Biochemist: How does a nanobody grip a helical surface where greasy leucines lie among charged arginines and glutamates? That is the problem posed by our target, an addiction module toxin of the RelE/StbE family.

The target sequence is: MSYKLVFTKSYEKKLLKFLRKNRNLVEKYEKTIYILEKNPFHPSLRLHKLSGKLRDFHSVSIDMSYRIVIDFIIEDEKIIPINIGSHDEIY

The starting nanobody is: QLQLVESGGGLVQAGGSMRLSCAASGSILVYAMGWHRQAPGKQRELVAAIQLGETNYDDSVKGRFTISRDNTKNTVYLQMNSLKVEDTAVYYCARSRYLDSTDIYWGQGTQVTVSS

Predicted complex (target, then binder):
């Protein structure tokens, strides 16, 4: 069963800024989102719960350097991306 | 292979309205999507483009045309209001990585004819 991916206006702004800074990642990002919608537990995503100030969120990997912070709402079968970037850039 | 299929063109009276659609065979979610037009004997020119909520319009259509998209249908729209004879052209759907990219994938085009 796939999850519903919900893009907020706030996330869209962050995403556009990220893609402009990382011009070679557009297709890789799209592949990640495709997998995320079909099966968020797919091993390539390395889904895991975050700690500290981000403890209510999960992370999925785009590649070795970059990841997406998501609100993973299992009971509603929804995924809401919150932020994107490298490990050090994520809030 | 990516396919972009335009529809909605035709003949319309000046002052009238028309809505163009562009169905993509793949995701448009993160890409820059746009409409270009080419009048007979003229070069193809940008009309409107959209990427992740950012829009850009040619000055000649600003206030009259609206670009929008439906990511669930992988479809981009161009609502054309207050049409003028000079809007007569073949309208092409386009996809690129960025609003300013030169590496553009094109649709087949749809004719729009505005009669006085």

Structural biologist: Every structure and binding outcome here is computed, not measured. In the starting model, the binder's first loop, CDR1, meets target F7, V26, Y29 and E30. CDR2 lies against target E12, L15, L16 and R20, while CDR3 reaches target R23 and E27. Each variant is made from the best design so far, the incumbent, and compared with it.

Biochemist: Is binding enhanced by L29F with A32L, both in CDR1?

Structural biologist: Yes, predicted binding is enhanced, and this becomes the incumbent. Binder L29 rests against target F7, and the larger phenylalanine also reaches target L15, which may bury more nonpolar surface. Position 32 has no steady target contact before or after, but the mutations come together, so neither can take sole credit.

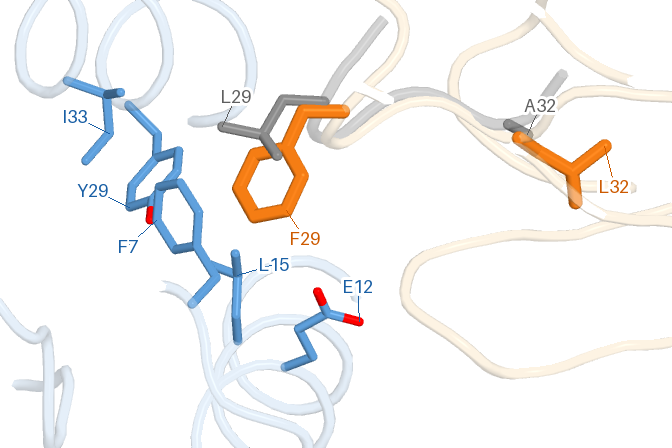
L29F and A32L near target F7, L15 and Y29, with old side chains gray, new ones orange and target residues blue. Here and below, any dashes link polar atoms that lie close in one sampled model; the text follows the consensus of the predictions, so the two can differ.

Biochemist: Is the combination of F29L, Y31T and L52Y favourable?

Structural biologist: No, it is predicted to be strongly unfavourable. In the incumbent, binder Y31 lies against target V26 and E30 and hydrogen-bonds to the latter, while binder L52 nestles against target E12, L15 and L16. The variant has no reliable placement. Threonine may be too short at 31, or tyrosine too bulky at 52.

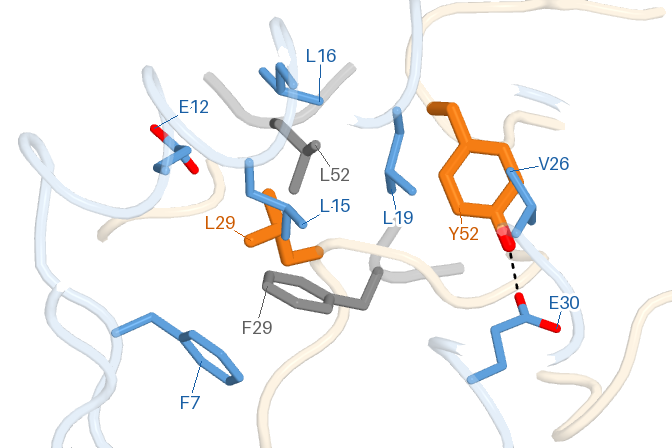
F29L and L52Y with target F7, E12, L15 and L16.

Biochemist: Would S27H, Q51Y and L52R be a step backward?

Structural biologist: Yes, modelled binding worsens greatly, and no convincing complex emerges. Binder S27 only grazes target E30, but Q51 and L52 in CDR2 both cover target L16. Arginine would bring a charge to that leucine patch, one plausible cost among the three mutations.

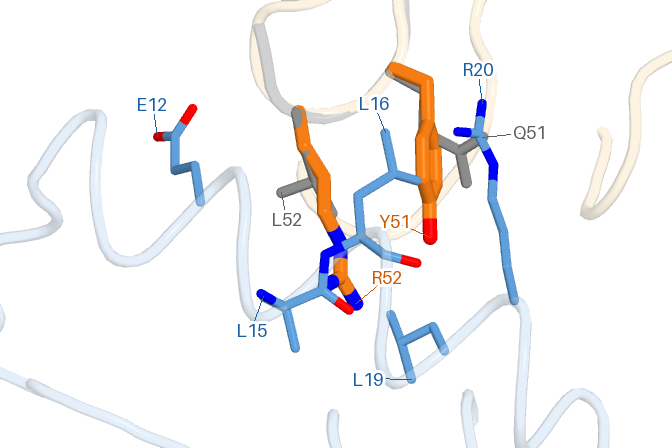
L52R and Q51Y overlaid on the incumbent's pose, beside target E12, L15 and L16.

Biochemist: Do Q51E, Y98I and D100Y enhance binding?

Structural biologist: No, predicted binding is greatly diminished. In the incumbent's CDR3, Y98 sits against target L19, R20, R23 and V26 and hydrogen-bonds to the L19 backbone. Binder D100 forms a salt bridge with target R23. The variant removes that ring and that charge while putting an acid by target L16, and its binding mode is uncertain.

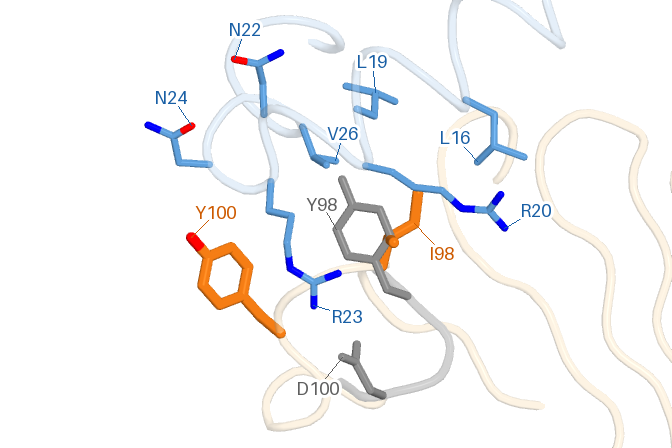
Y98I and D100Y overlaid on the incumbent's pose, beside target L19, R20, R23 and V26.

Biochemist: Could you say whether G53K with R97K is favourable?

Structural biologist: The prediction is very unfavourable, with no dependable pose. Binder G53 just brushes target E12, and binder R97 pairs with target E27. Lysine preserves the positive charge at 97, so I suspect the loss of the small, flexible glycine, though this pair cannot establish that.

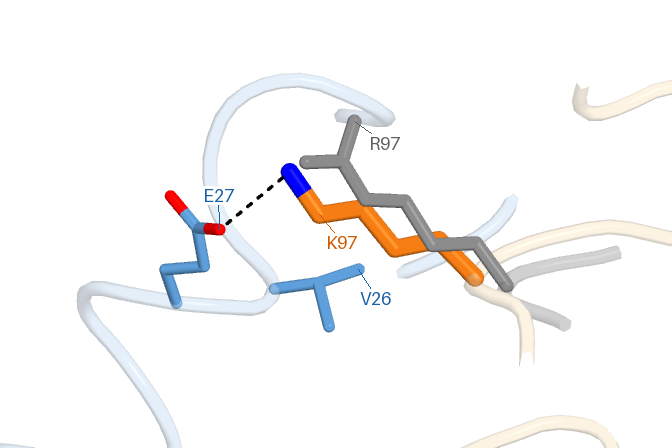
R97K with target V26 and E27.

Biochemist: Would E54Q alone set the binder back?

Structural biologist: Yes, predicted binding worsens. Binder E54 in CDR2 touches target L16 and makes a salt bridge with target R20. Glutamine is similar in size and keeps the leucine contact, but being neutral it loses the bridge. That suggests the charge itself is useful.

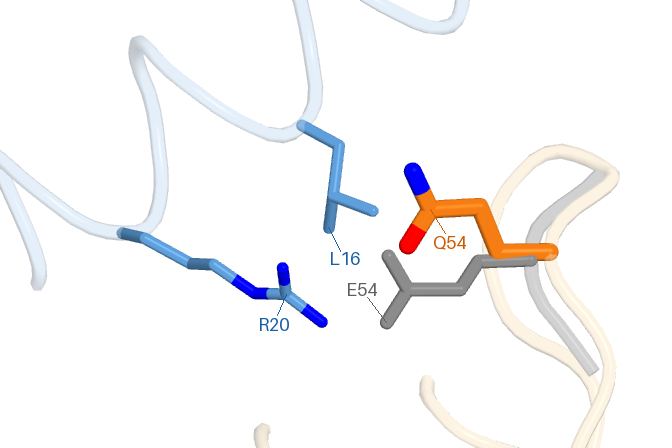
E54Q with target L16 and R20.

Biochemist: Is binding enhanced by Y98Q?

Structural biologist: No, computed binding is sharply diminished. Glutamine still touches target R23, but gives up the contacts with target L19, R20 and V26, along with the backbone hydrogen bond. A flexible polar chain seems a poor substitute for a broad ring that covers both hydrophobic residues and the hydrocarbon stems of arginines.

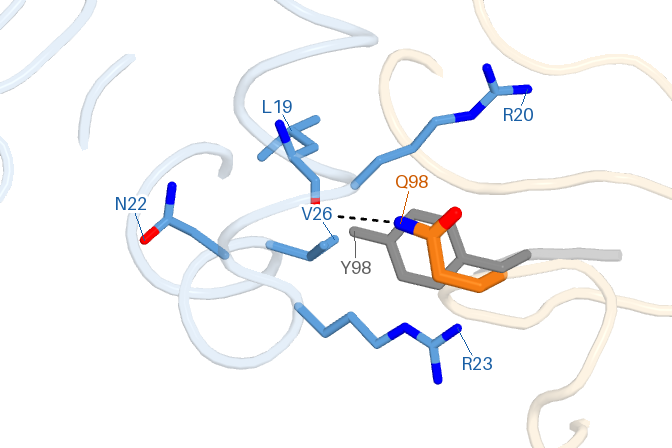
Y98Q with target L19, R20, R23 and V26.

Biochemist: Is R97N a favourable mutation?

Structural biologist: No, it is expected to be highly unfavourable. Binder R97 reaches target E27 with a long, positively charged side chain, whereas asparagine is short and neutral. Losing that salt bridge is the likely cause, although the variant cannot be placed well enough to read its contacts.

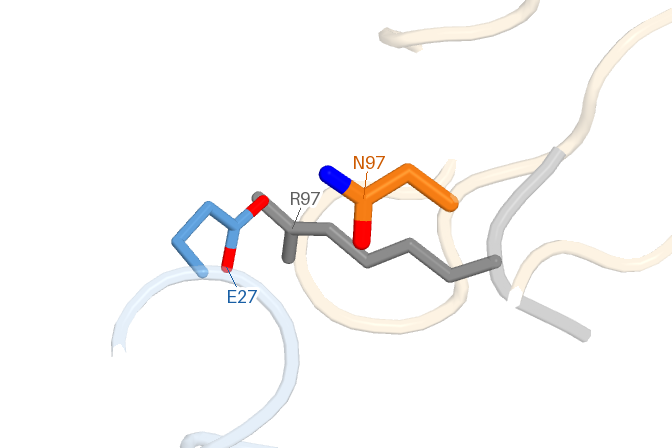
R97N overlaid on the incumbent's pose, beside target E27.

Biochemist: Would F29M, G53Y and Y98R be a step backward?

Structural biologist: Yes, a large one in the prediction, leaving the pose unresolved. The binder loses the ring against target F7 and L15 and gains bulk by target E12. Arginine at 98 would also face target R20 and R23, where like charges could repel.

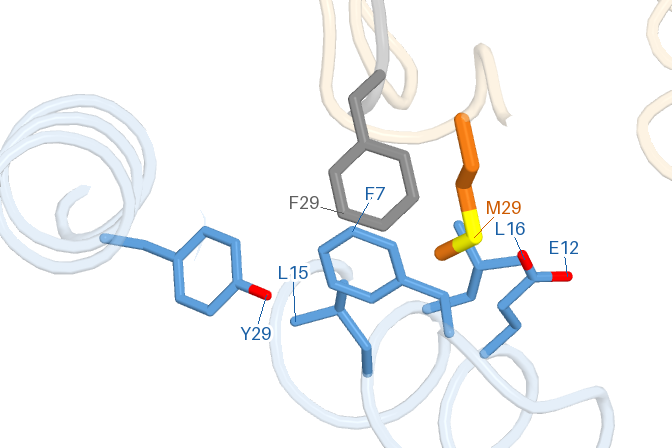
F29M with target F7, L15 and Y29.

Biochemist: Does the variant with F29H, Y31G and L52I bind better?

Structural biologist: No, it is predicted to bind far worse, and its contacts are uncertain. Histidine is more polar than the phenylalanine against target F7, glycine has no side chain to offer target V26 and E30, and isoleucine branches differently beside target L15 and L16. Any of these could contribute.

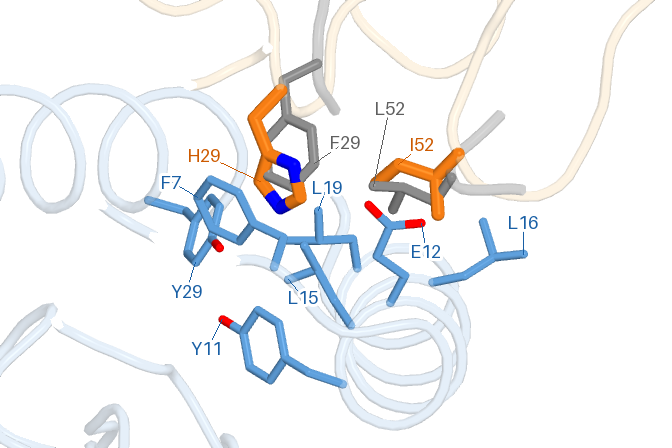
F29H and L52I with target F7, E12, L15 and L16.

Biochemist: Is Y98E with D100T favourable?

Structural biologist: No, the computed effect is strongly unfavourable, with no trustworthy complex. Glutamate might look suited to target R20 and R23, but it probably cannot replace a ring that also covers target L19 and V26. Threonine meanwhile removes the charge that pairs with target R23.

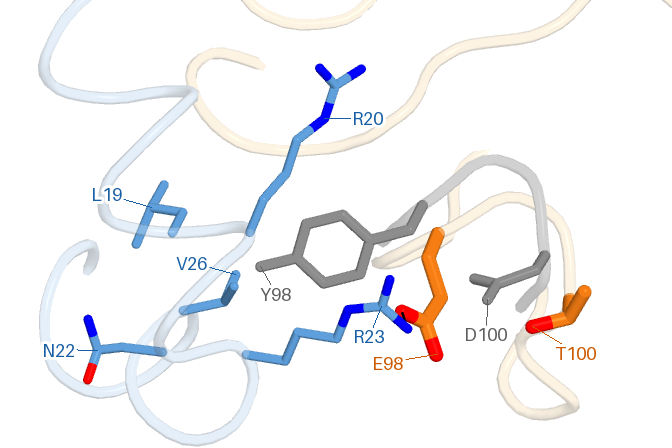
Y98E and D100T with target L19, R20, R23 and V26.

Biochemist: Would F29E, Y31H and Y98W lose ground?

Structural biologist: Yes, predicted binding worsens greatly, and no clear pose remains. Glutamate would put a charge against hydrophobic target F7 and L15, and histidine may not reproduce the tyrosine's bond to target E30. The tryptophan's own effect cannot be separated out.

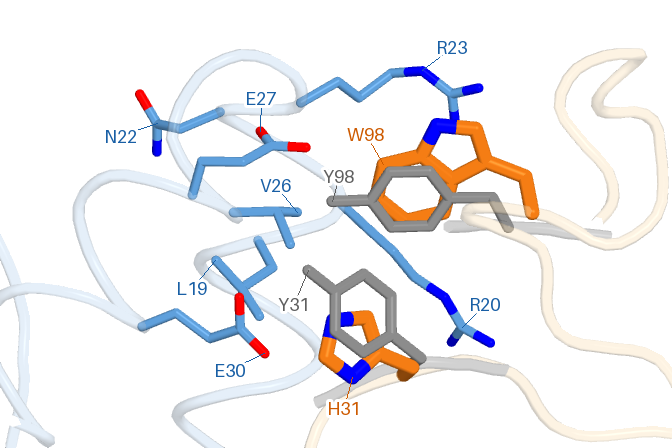
Y98W and Y31H overlaid on the incumbent's pose, beside target L19, R23, V26 and E30.

Biochemist: Is binding enhanced by Y31M, G53F and Y98W?

Structural biologist: No, modelled binding is much diminished. Binder W98 keeps the tyrosine's packing partners but lacks its hydrogen bond. Binder M31 still touches target E30, yet loses the bond to it and the contact with target V26. Binder F53 gains contacts with target K9, K13 and L16, plus a backbone hydrogen bond to target E12. The losses may outweigh those gains, but the contacts alone don't explain so large a drop.

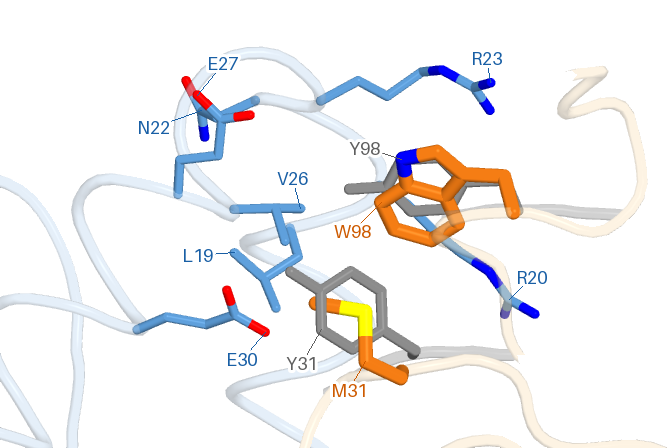
Y98W and Y31M with target L19, R23, V26 and E30.

Biochemist: Could you say whether S27Y with Q51V is favourable?

Structural biologist: It is predicted to be very unfavourable. A large ring replaces the serine skimming target E30, and a short, branched valine replaces the glutamine on target L16. Crowding or lost reach could be responsible, but without a reliable pose the cause stays open.

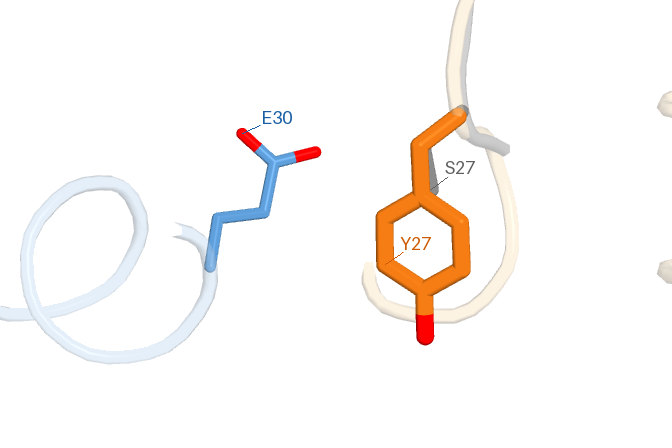
S27Y overlaid on the incumbent's pose, beside target E30.

Biochemist: Would F29L, R97K and L99Y be a step backward?

Structural biologist: No, they are a predicted step forward, and this becomes the incumbent, still carrying A32L. Binder L29 keeps target F7 but lets go of target L15. Binder K97 preserves the salt bridge to target E27 and adds packing against target V26. Binder Y99 lightly brushes target R20, where leucine has no steady contact. The gain may come from CDR3, but no mutation is isolated.

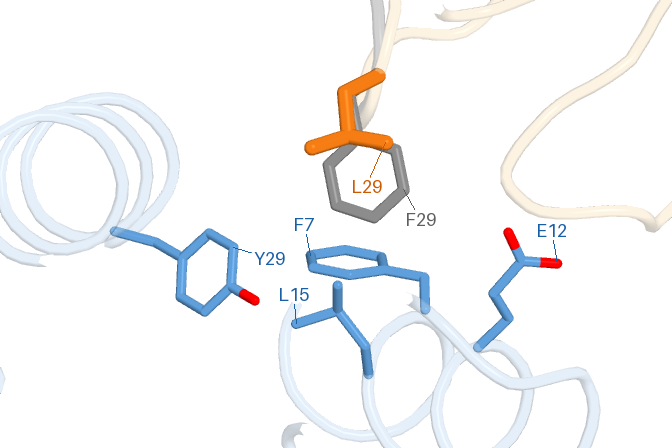
F29L with target F7, E12, L15 and Y29.

Biochemist: Does L52F enhance binding?

Structural biologist: No, predicted binding falls steeply, and the nanobody has no well-defined placement. Binder L52 fits against target E12, L15 and L16. Phenylalanine is also hydrophobic, but larger and flatter, so this spot appears to select for shape as well as greasiness.

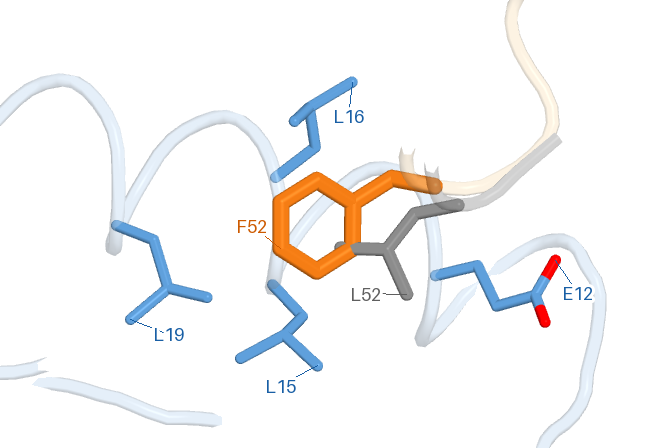
L52F overlaid on the incumbent's pose, beside target E12, L15, L16 and L19.

Biochemist: Is Y98F a favourable mutation?

Structural biologist: Yes, it is favourable in the prediction and joins the incumbent. Removing the hydroxyl sacrifices the hydrogen bond to the backbone of target L19, but the ring still covers target L19, R20, R23 and V26. Elsewhere, the backbone of binder G53 gains a hydrogen bond to target E12. I infer that the ring matters more than the hydroxyl, whose removal may let the binder settle differently.

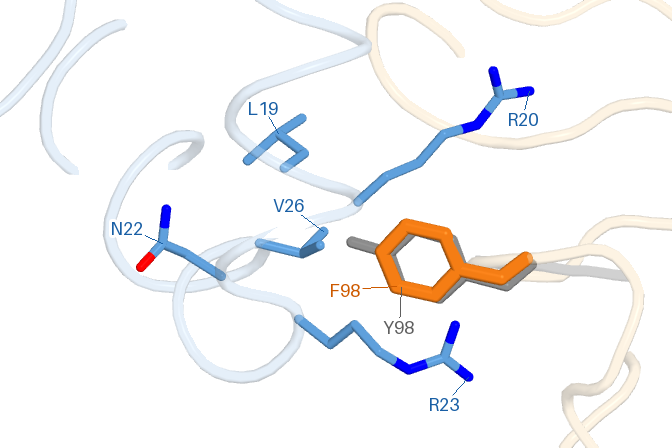
Y98F with target L19, R20, R23 and V26.

Biochemist: Would F98N set the binder back?

Structural biologist: Yes, computed binding worsens severely. In place of the ring's broad contact, the small polar asparagine hardly reaches target R23. As with glutamine here, lost nonpolar packing is the likely explanation.

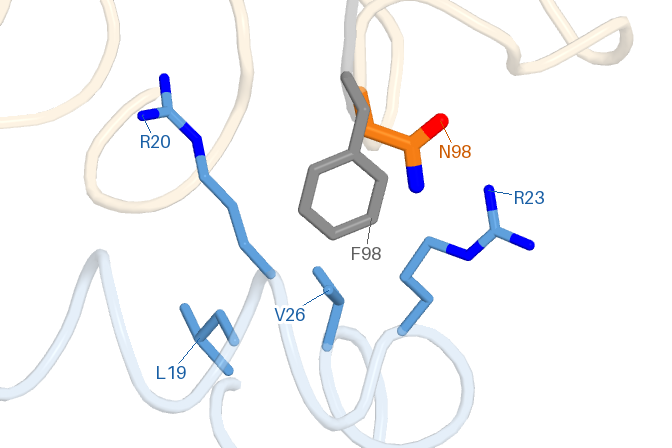
F98N with target L19, R20, R23 and V26.

Biochemist: Is binding enhanced by Y31R with F98Q?

Structural biologist: No, it is predicted to be greatly diminished. Binder R31 forms a salt bridge with target E30 but loses the tyrosine's packing, and binder Q98 makes no lasting contact. Binder Y99 now covers target L19, R20 and V26, while K97 loses its bridge to target E27. CDR3 seems to rearrange without making up the loss.

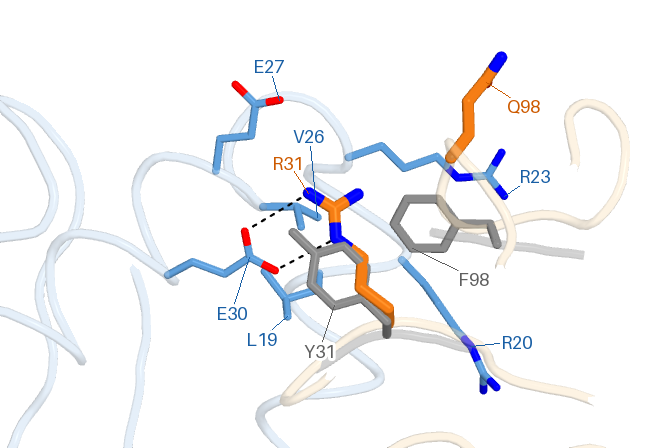
Y31R and F98Q with target L19, R20, V26, E27 and E30.

Biochemist: Which design is best overall?

Structural biologist: The one carrying A32L, R97K, Y98F and L99Y, with leucine again at 29. Its predicted binding is far better than the starting design's, and its interface is modelled with confidence.

Its sequence is: QLQLVESGGGLVQAGGSMRLSCAASGSILVYLMGWHRQAPGKQRELVAAIQLGETNYDDSVKGRFTISRDNTKNTVYLQMNSLKVEDTAVYYCARSKFYDSTDIYWGQGTQVTVSS

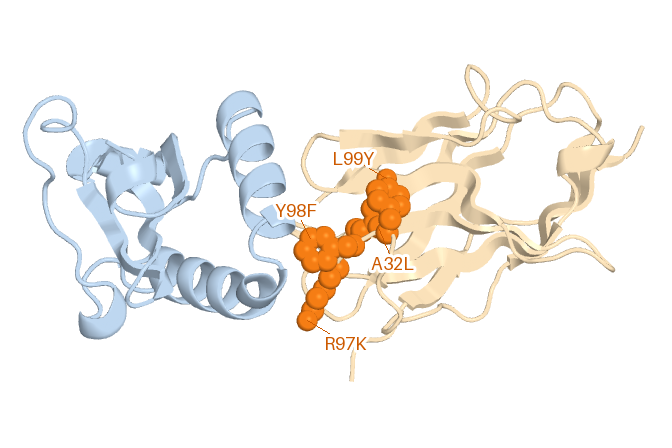
The whole final complex, with the target pale blue, the binder pale orange and side chains that differ from the start as orange spheres.

Biochemist: So what does this target want from a binder?

Structural biologist: The predictions favour a closely fitted nonpolar centre. At binder position 98 that means an aromatic ring, preferably phenylalanine, against target L19, R20, R23 and V26. They favour leucine at 52 on target L15 and L16, and tyrosine at 31 on target V26 and E30, though 31 changes only alongside other positions. Binder L29, V30 and Q51 extend the packing.

Around that centre they favour complementary charges: a long positive side chain at 97 for target E27, and an acid at 54 for target R20. The best model also pairs binder D100 with target R23 and framework R69 with target E12, though neither bridge is tested alone.

They argue against polar amides at 98, a bulky ring at 52, and neutralising 54 or 97. Every variant replacing binder G53 also fares poorly, always with other mutations, so glycine is the cautious choice there.